# Antibody variants against an HMA domain-containing protein

The target is an HMA domain-containing protein from Eubacteriales: MSQIILKVEGMTCNHCKMRVEKALQGVSGVESVKVDLAAKEAVITGDVERDNLVKAIQNAGYSIVE

The starting antibody Fv, with heavy (H:) and light (L:) chains each numbered sequentially: VH: QVQLVQSGAEVKKPGASVKVSCKASGYTSEVYFMNWMRQAPGQGLEWMGWIMLYNGLSTYADKFQGRVTFTLDTSISTAYMELSRLRSDDTAVYYCAREEVPKGYIAYWGQGTLVTVSS VL: DVVMTQSPLSLPVTLGQPASISCRSSQSLVDTNGKADLHWYLQKPGQSPQLLIYLVSKRASGVPDRFSGSGSGTDFTLKISRVEAEDVGVYYCMQELLINFTFGQGTKLEIK

Computed backbone of the complex, before any changes:
Amino acid sequence: MSQIILKVEGMTCNHCKMRVEKALQGVSGVESVKVDLAAKEAVITGDVERDNLVKAIQNAGYSIVE
Amino acid sequence: QVQLVQSGAEVKKPGASVKVSCKASGYTSEVYFMNWMRQAPGQGLEWMGWIMLYNGLSTYADKFQGRVTFTLDTSISTAYMELSRLRSDDTAVYYCAREEVPKGYIAYWGQGTLVTVSS
Amino acid sequence: DVVMTQSPLSLPVTLGQPASISCRSSQSLVDTNGKADLHWYLQKPGQSPQLLIYLVSKRASGVPDRFSGSGSGTDFTLKISRVEAEDVGVYYCMQELLINFTFGQGTKLEIK
Repeated sequence: MSQIILKVEGMTCNHCKMRVEKALQGVSGVESVKVDLAAKEAVITGDVERDNLVKAIQNAGYSIVE
Repeated sequence: QVQLVQSGAEVKKPGASVKVSCKASGYTSEVYFMNWMRQAPGQGLEWMGWIMLYNGLSTYADKFQGRVTFTLDTSISTAYMELSRLRSDDTAVYYCAREEVPKGYIAYWGQGTLVTVSS
Repeated sequence: DVVMTQSPLSLPVTLGQPASISCRSSQSLVDTNGKADLHWYLQKPGQSPQLLIYLVSKRASGVPDRFSGSGSGTDFTLKISRVEAEDVGVYYCMQELLINFTFGQGTKLEIK
């Protein structure tokens, strides 16, 4: 199982964290999602393409910082 | 402005199911949670759960788990709430509500749908 | 579940006078960014609820500045500096920190 860490901008409150988590959970192949609001990070495990995760976050209204 | 228009009042017998629709118009984002609340006559508000419009994934409040299903028809911008095995204490006004994106708090409410469950 | 307790449950007020409504949560509503996920709603007679205050103290669009919110942690207050006839209705606090999201019991504001 690979682990992907994404830096996410715009998560300003717990509700924002919940929105990002729910969006990532919908990506095919995702096994687990953990969002750290203070660190502005999402940690994803599973057999997934990074591009699909980035798209899900962008569609949720947030930005990725490379 | 987002507007949420719900289906009309329903009268049901105990044991039946009800499906309430909530059509969204005028919204600027396709990514949000549609929340469902209810309010029994003379009582306070109760959160029933939400569905994320982007992916159709739902979270149900523990009290309603196993009896409620949220669905979507994105082609007509409509969310649905179906409550099964109705009881007389399910008599309530049912509301759909969505958050203001990106702020993340519930801001826009439908007009409500009265569901009466009587024998 | 996080229990939200409002007081008073009934609040008769003279027009033009201040009003204050208390909301207490059974646990802290502060998220990891240091913001409290506590909101206030007004349900006017015969209407659906409308958002008044979000994140403790921020007024929603179109809400008059006579409405203000304050508080921290578990204790929150909604104040109306001068009650007007249009303020009649039931006020609810709501927490959005933890699922299940929960509302206070409501405070019915009436003109006496």

All structures and binding outcomes here are computational predictions, and none has been measured.

## Candidate 1

Q: Is binding to the target preserved, improved, or reduced following H:L57N and L:D37L?

A: Reduced, by prediction. In the starting design, H:Leu57 in CDR-H2 rests against target Lys22 and Gln25, while L:Asp37 in CDR-L1 only grazes target Cys13. The variant cannot be placed reliably on the target. Losing leucine's nonpolar surface may matter, but either substitution could be responsible.

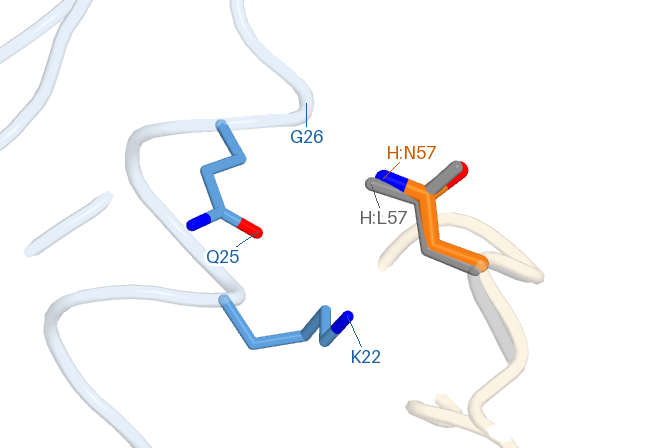
H:L57N laid onto the earlier pose, with the old side chain gray, the new one orange, and target Lys22, Gln25 and Gly26 blue. Throughout, dashed lines are the polar contacts of just the one model drawn; only those that persist from model to model count as bonds in the text.

## Candidate 2

Q: Would H:Y54N be a gain or a loss for binding to the target?

A: A predicted loss. H:Tyr54 in CDR-H2 lies against Ala56 and Asn59 on a target helix. Asparagine is too small to cover the same surface as an aromatic ring, which may be why no dependable binding arrangement emerges.

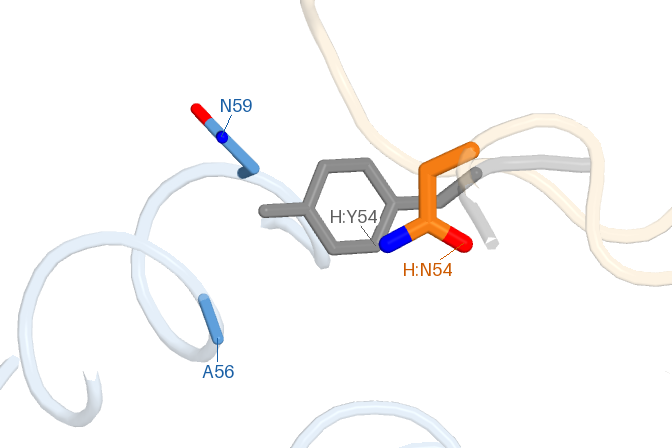
H:Y54N beside target Ala56 and Asn59.

## Candidate 3

Q: Should we expect H:M52W to leave binding intact, or change it?

A: Expect a change for the worse. H:Met52 in CDR-H2 fits among target Arg19, Lys22 and Ala23. Methionine can bend to follow a helix surface, whereas tryptophan is bulky and rigid. Crowding is plausible, though the variant's placement is too uncertain to show it. The start remains the best design so far.

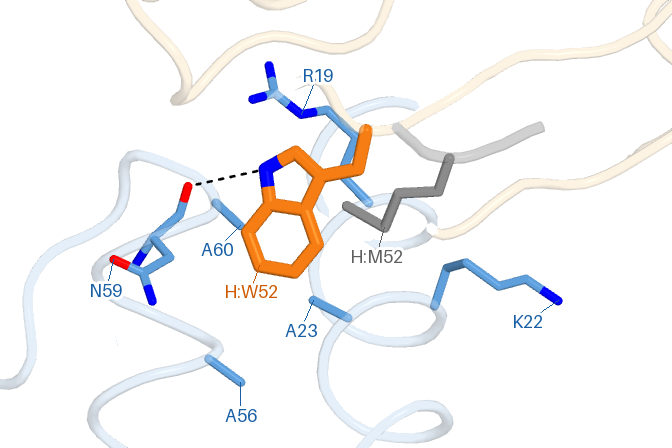
H:M52W among target Arg19, Lys22, Ala23, Ala56, Asn59 and Ala60.

## Candidate 4

Q: Does L:L98D confer improved recognition of the target?

A: Yes, predicted recognition improves greatly. L:Leu98 in CDR-L3 has no consistent target contact, whereas L:Asp98 hydrogen-bonds through its backbone to target His15. Contacts also appear elsewhere: H:Phe33 meets target Ala60, the framework residue H:Trp47 meets target His15, and L:Asp31 hydrogen-bonds to target Thr12.

Leucine has the same backbone atoms as aspartate, so the side chain's benefit is probably indirect. A small charged group may suit this loop's shape or exposure to water better than a greasy one. This candidate becomes the best design so far.

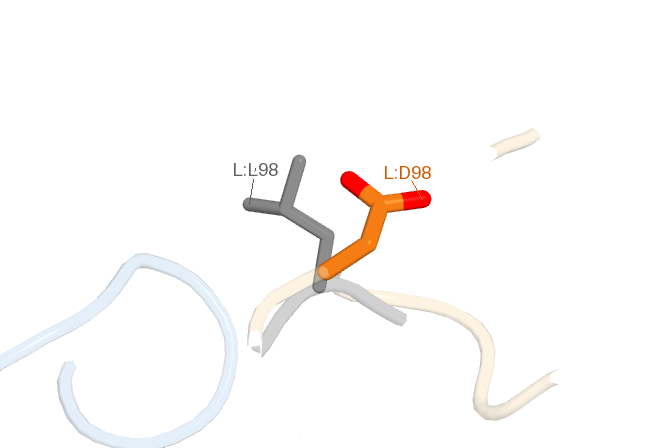
L:L98D, with the old binder laid onto the new pose and no target residue near enough to draw.

## Candidate 5

Q: What happens to binding when the binder carries H:W50E and H:K103S?

A: Binding is predicted to improve. In the best design so far, H:Trp50 in CDR-H2 hydrogen-bonds to target His15 and lies against Met18, Arg19 and Lys22. H:Glu50 keeps a hydrogen bond to His15 and the packing against Arg19, and adds a salt bridge to that arginine. Position H:103 in CDR-H3 makes no lasting contact as lysine or serine, and the bond from L:Asp31 to target Thr12 disappears.

Pairing opposite charges is an attractive explanation, but the two substitutions arrive together and neither can take sole credit. Both are carried forward.

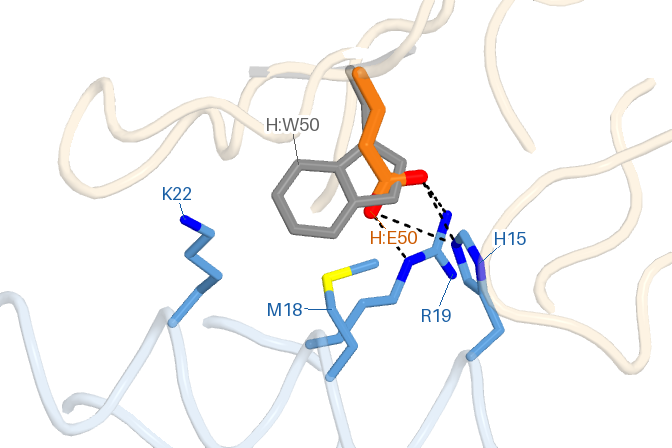
H:W50E with target His15, Met18, Arg19 and Lys22.

## Candidate 6

Q: What does L:I99Q do to the interaction with the target?

A: Nothing notable; the modelled interaction holds. L:Ile99 in CDR-L3 touches target Asn14 and Met18, and its backbone hydrogen-bonds to His15. Glutamine gives up the Asn14 contact but retains the other two, suggesting that its methylene groups can stand in for part of isoleucine's surface. With no clear advantage to glutamine, L:Ile99 stays.

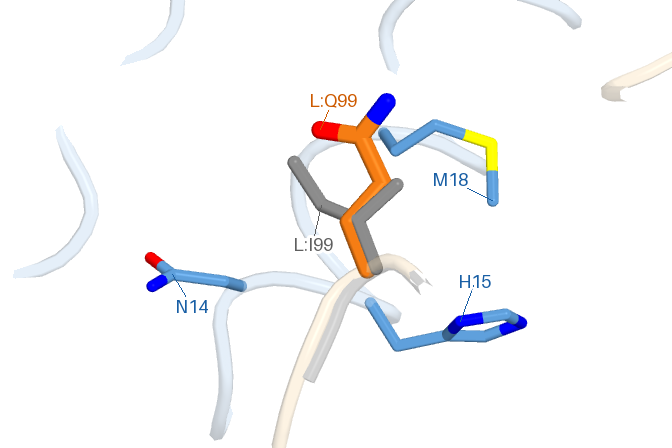
L:I99Q beside target Asn14, His15 and Met18.

## Candidate 7

Q: Is binding preserved, improved, or reduced following H:E50W and L:D98L?

A: Sharply reduced, in the prediction. Both positions return to their starting residues, and no trustworthy pose results. The variant gives up the H:Glu50 carboxylate that engages target His15 and Arg19, along with the aspartate whose backbone bonds to His15. H:Ser103 is still present, so it evidently cannot compensate for the pair. Neither reversal is kept.

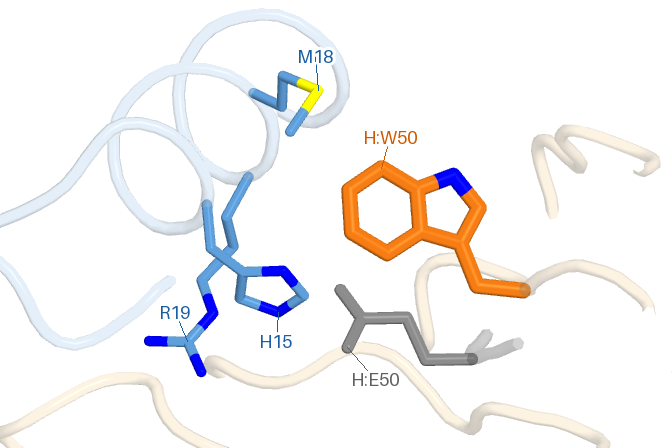
H:E50W with target His15, Met18 and Arg19.

## Candidate 8

Q: Would L:T32Q be a gain or a loss for binding?

A: Neither one, as computed. L:Thr32 in CDR-L1 sits against target Thr12 and makes two hydrogen bonds to its backbone, one from the main chain and one from the side chain. Glutamine keeps the main-chain bond and the packing, loses the side-chain bond, and reaches target Leu37. The added contact may offset the lost one. L:Thr32 is retained.

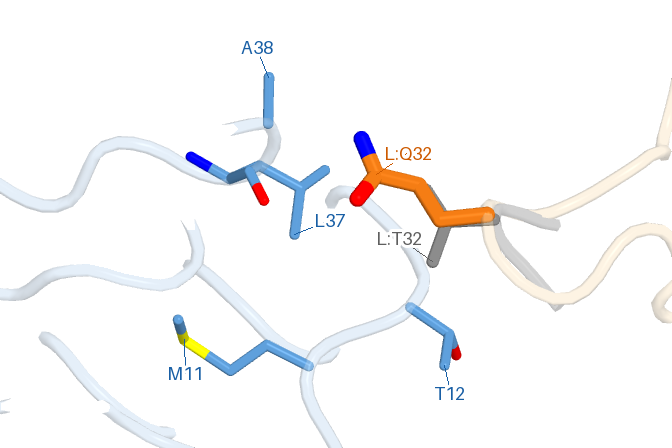
L:T32Q near target Met11, Thr12, Leu37 and Ala38.

## Candidate 9

Q: Should we expect H:S58Y with L:E96W to leave binding intact, or change it?

A: Change it, for the worse, according to the prediction. Position H:58 in CDR-H2 keeps its backbone hydrogen bond to target Lys22. In CDR-L3, L:Glu96 only brushes target Cys13 and His15, whereas tryptophan presses against His15 and Arg19. H:Pro102 also gains a contact with target Gly61.

These added contacts do not explain the decline. Removing a negative charge near target Arg19 could be costly, as could enlarging H:Ser58. Both substitutions are set aside.

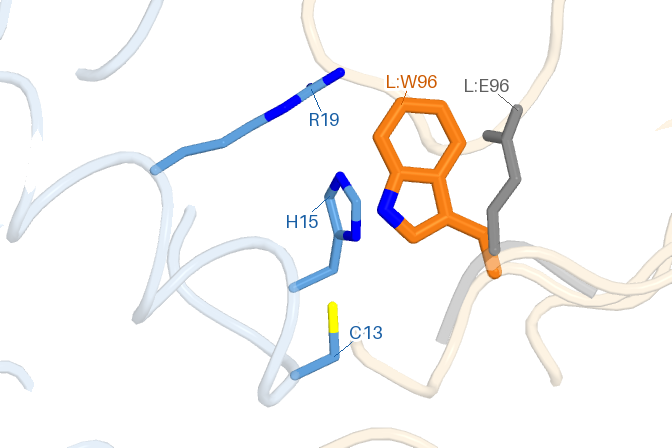
L:E96W with target Cys13, His15 and Arg19.

## Candidate 10

Q: Does H:S58Q confer improved recognition of the target?

A: No, predicted recognition worsens. Serine and glutamine make the same backbone hydrogen bond to target Lys22, so the contacts offer no explanation. Because this substitution comes alone, it does point to a preference for serine, perhaps because a small side chain helps CDR-H2 hold its shape. H:Ser58 stays.

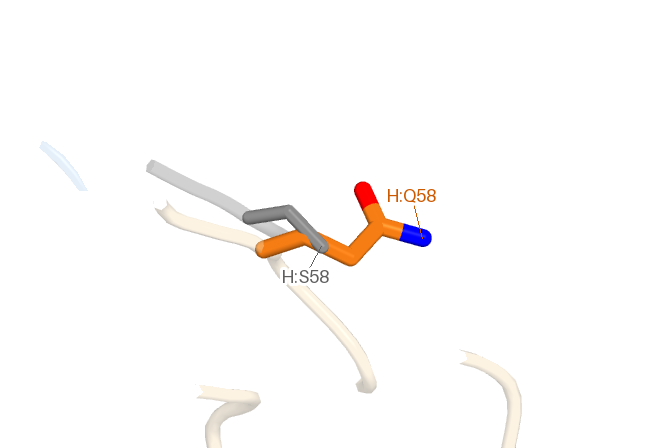
H:S58Q, with no target residue close enough to be shown.

## Candidate 11

Q: What happens to binding when the binder carries H:E50D and H:S58N?

A: Predicted binding deteriorates severely. Aspartate has the charge of H:Glu50 but is one methylene shorter, so it may fail to reach target His15 and Arg19 together. H:Ser58, whose backbone bonds to target Lys22, is again replaced by something larger. The modelled complex is too uncertain to show which contacts survive, and the two effects cannot be separated. The best design so far is unchanged.

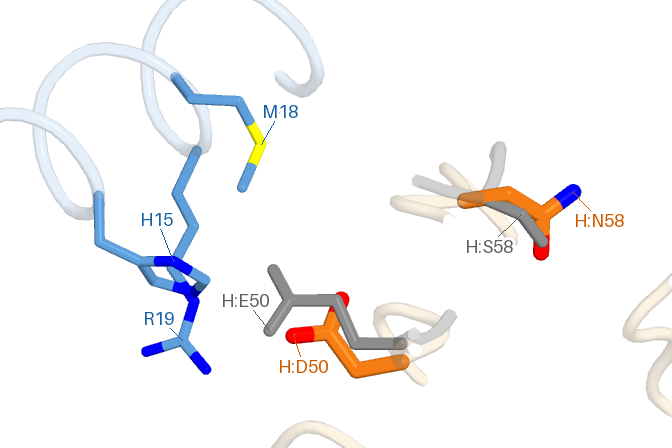
H:E50D and H:S58N laid onto the earlier pose, with target His15, Met18 and Arg19.

## Candidate 12

Q: What does L:D37R do to the interaction with the target?

A: It tightens the modelled interaction. L:Asp37 skims target Cys13, and arginine makes similarly light contact with target Thr12. The clearer difference is nearby, where L:Asp31 regains its hydrogen bond to Thr12. Reversing the charge may ease repulsion among the light chain's acidic residues and help position CDR-L1, although this is an inference. L:Arg37 joins the best design so far.

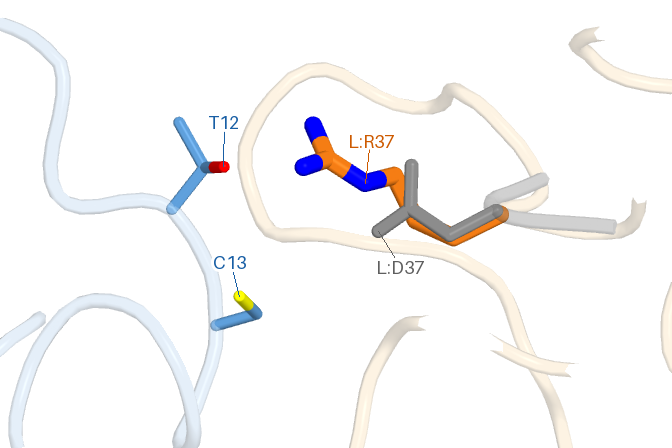
L:D37R beside target Thr12 and Cys13.

## Candidate 13

Q: Is binding preserved, improved, or reduced following L:D98L on its own?

A: Reduced, as computed. Leucine here keeps the backbone hydrogen bond to target His15, so that bond alone cannot account for the preference for aspartate. The neighboring L:Ile99 loses its contact with target Asn14, while H:Glu50 gains packing against His15. These shifts fit the idea that L:Asp98 acts through the way CDR-L3 sits, and it stays in the design.

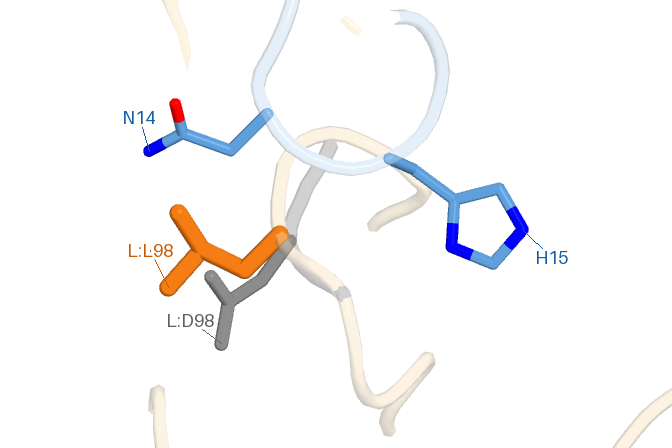
L:D98L near target Asn14 and His15.

## Candidate 14

Q: Would H:L57Q with H:E99Q be a gain or a loss for binding?

A: A computed loss. H:Glu99 in CDR-H3 forms a salt bridge with target Arg19, which neutral glutamine replaces with a hydrogen bond. H:Leu57, now only at the edge of target Lys22 and Gly26, becomes a glutamine that bonds to the Lys22 backbone. Meanwhile H:Met52 loses its packing against that lysine, and H:Glu50 gains packing against target His15.

The missing charge pair is a likely cost, though the disturbance around target Lys22 may contribute. Neither substitution is carried forward.

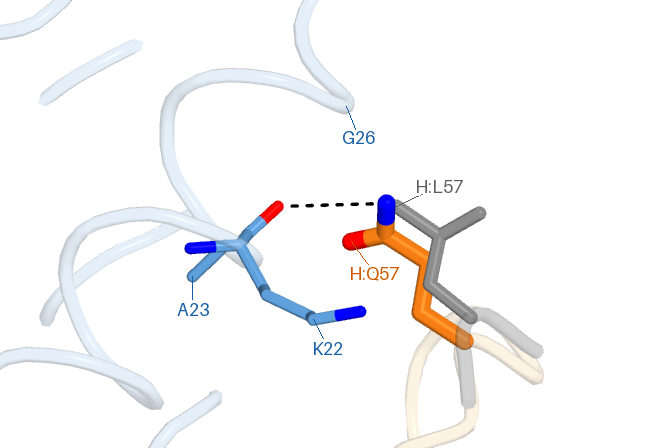
H:L57Q with target Lys22, Ala23 and Gly26.

## Candidate 15

Q: Should we expect L:T32S with L:R37N to leave binding intact, or change it?

A: The predicted change is for the worse. Serine retains threonine's hydroxyl group, and with it L:32 keeps both hydrogen bonds and the packing at target Thr12. Asparagine at L:37 loses arginine's glancing contact with Thr12, as well as its positive charge. Candidate 12 makes the loss of arginine the likelier cause, but L:T32S is not tested alone. Neither is kept.

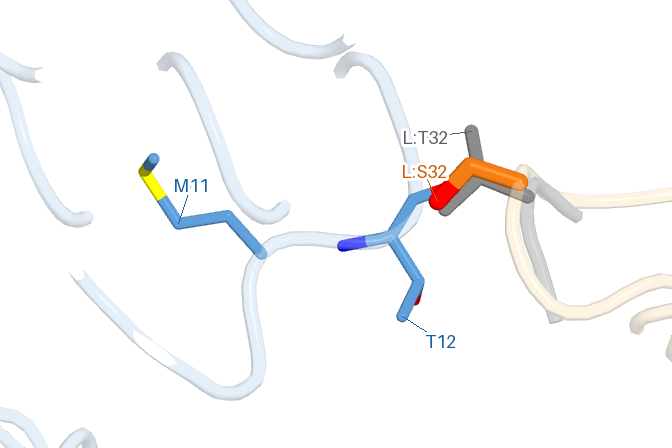
L:T32S beside target Met11 and Thr12.

## The overall best design

Candidate 12 ranks highest, with far better predicted binding than the start and a confidently modelled interface. It carries H:W50E, H:K103S, L:D37R and L:L98D.

Its sequence: VH: QVQLVQSGAEVKKPGASVKVSCKASGYTSEVYFMNWMRQAPGQGLEWMGEIMLYNGLSTYADKFQGRVTFTLDTSISTAYMELSRLRSDDTAVYYCAREEVPSGYIAYWGQGTLVTVSS VL: DVVMTQSPLSLPVTLGQPASISCRSSQSLVDTNGKARLHWYLQKPGQSPQLLIYLVSKRASGVPDRFSGSGSGTDFTLKISRVEAEDVGVYYCMQELDINFTFGQGTKLEIK

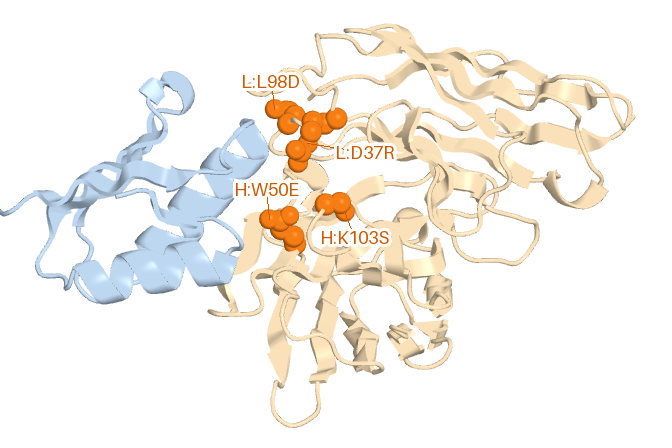
The whole final complex, with the target pale blue, the binder pale orange, and side chains that differ from the start as orange spheres.

## What this target wants from a binder

The predictions favor an interface centered on target His15 and Arg19. Glutamates at H:50 and H:99 both pair with the arginine, and H:Phe33 lies against it. The histidine is flanked by the aromatic H:Trp47 and L:Phe101, and hydrogen-bonds to H:Glu50 and the backbone of L:Leu97, L:Asp98 and L:Ile99. Aspartate is preferred to leucine at L:98, while L:99 accepts isoleucine or glutamine against target Met18.

Around this center, the models favor flexible H:Met52 against target Lys22, Ala23 and Ala60, with aromatic H:Tyr32 and H:Tyr54 at target Asn59. CDR-L1 holds target Thr12 through the polar L:Asp31, L:Thr32 and L:Asn33, with glutamine tolerated at L:32. L:Arg37 and H:Ser58 are favored despite little direct side-chain contact.

The predictions argue against tryptophan at H:52, asparagine at H:54, glutamine at H:58 and leucine at L:98. Less directly, paired substitutions caution against shortening H:Glu50, neutralizing H:Glu99, making H:Leu57 polar or placing tryptophan at L:96. Extra contact alone is no assurance of better predicted binding.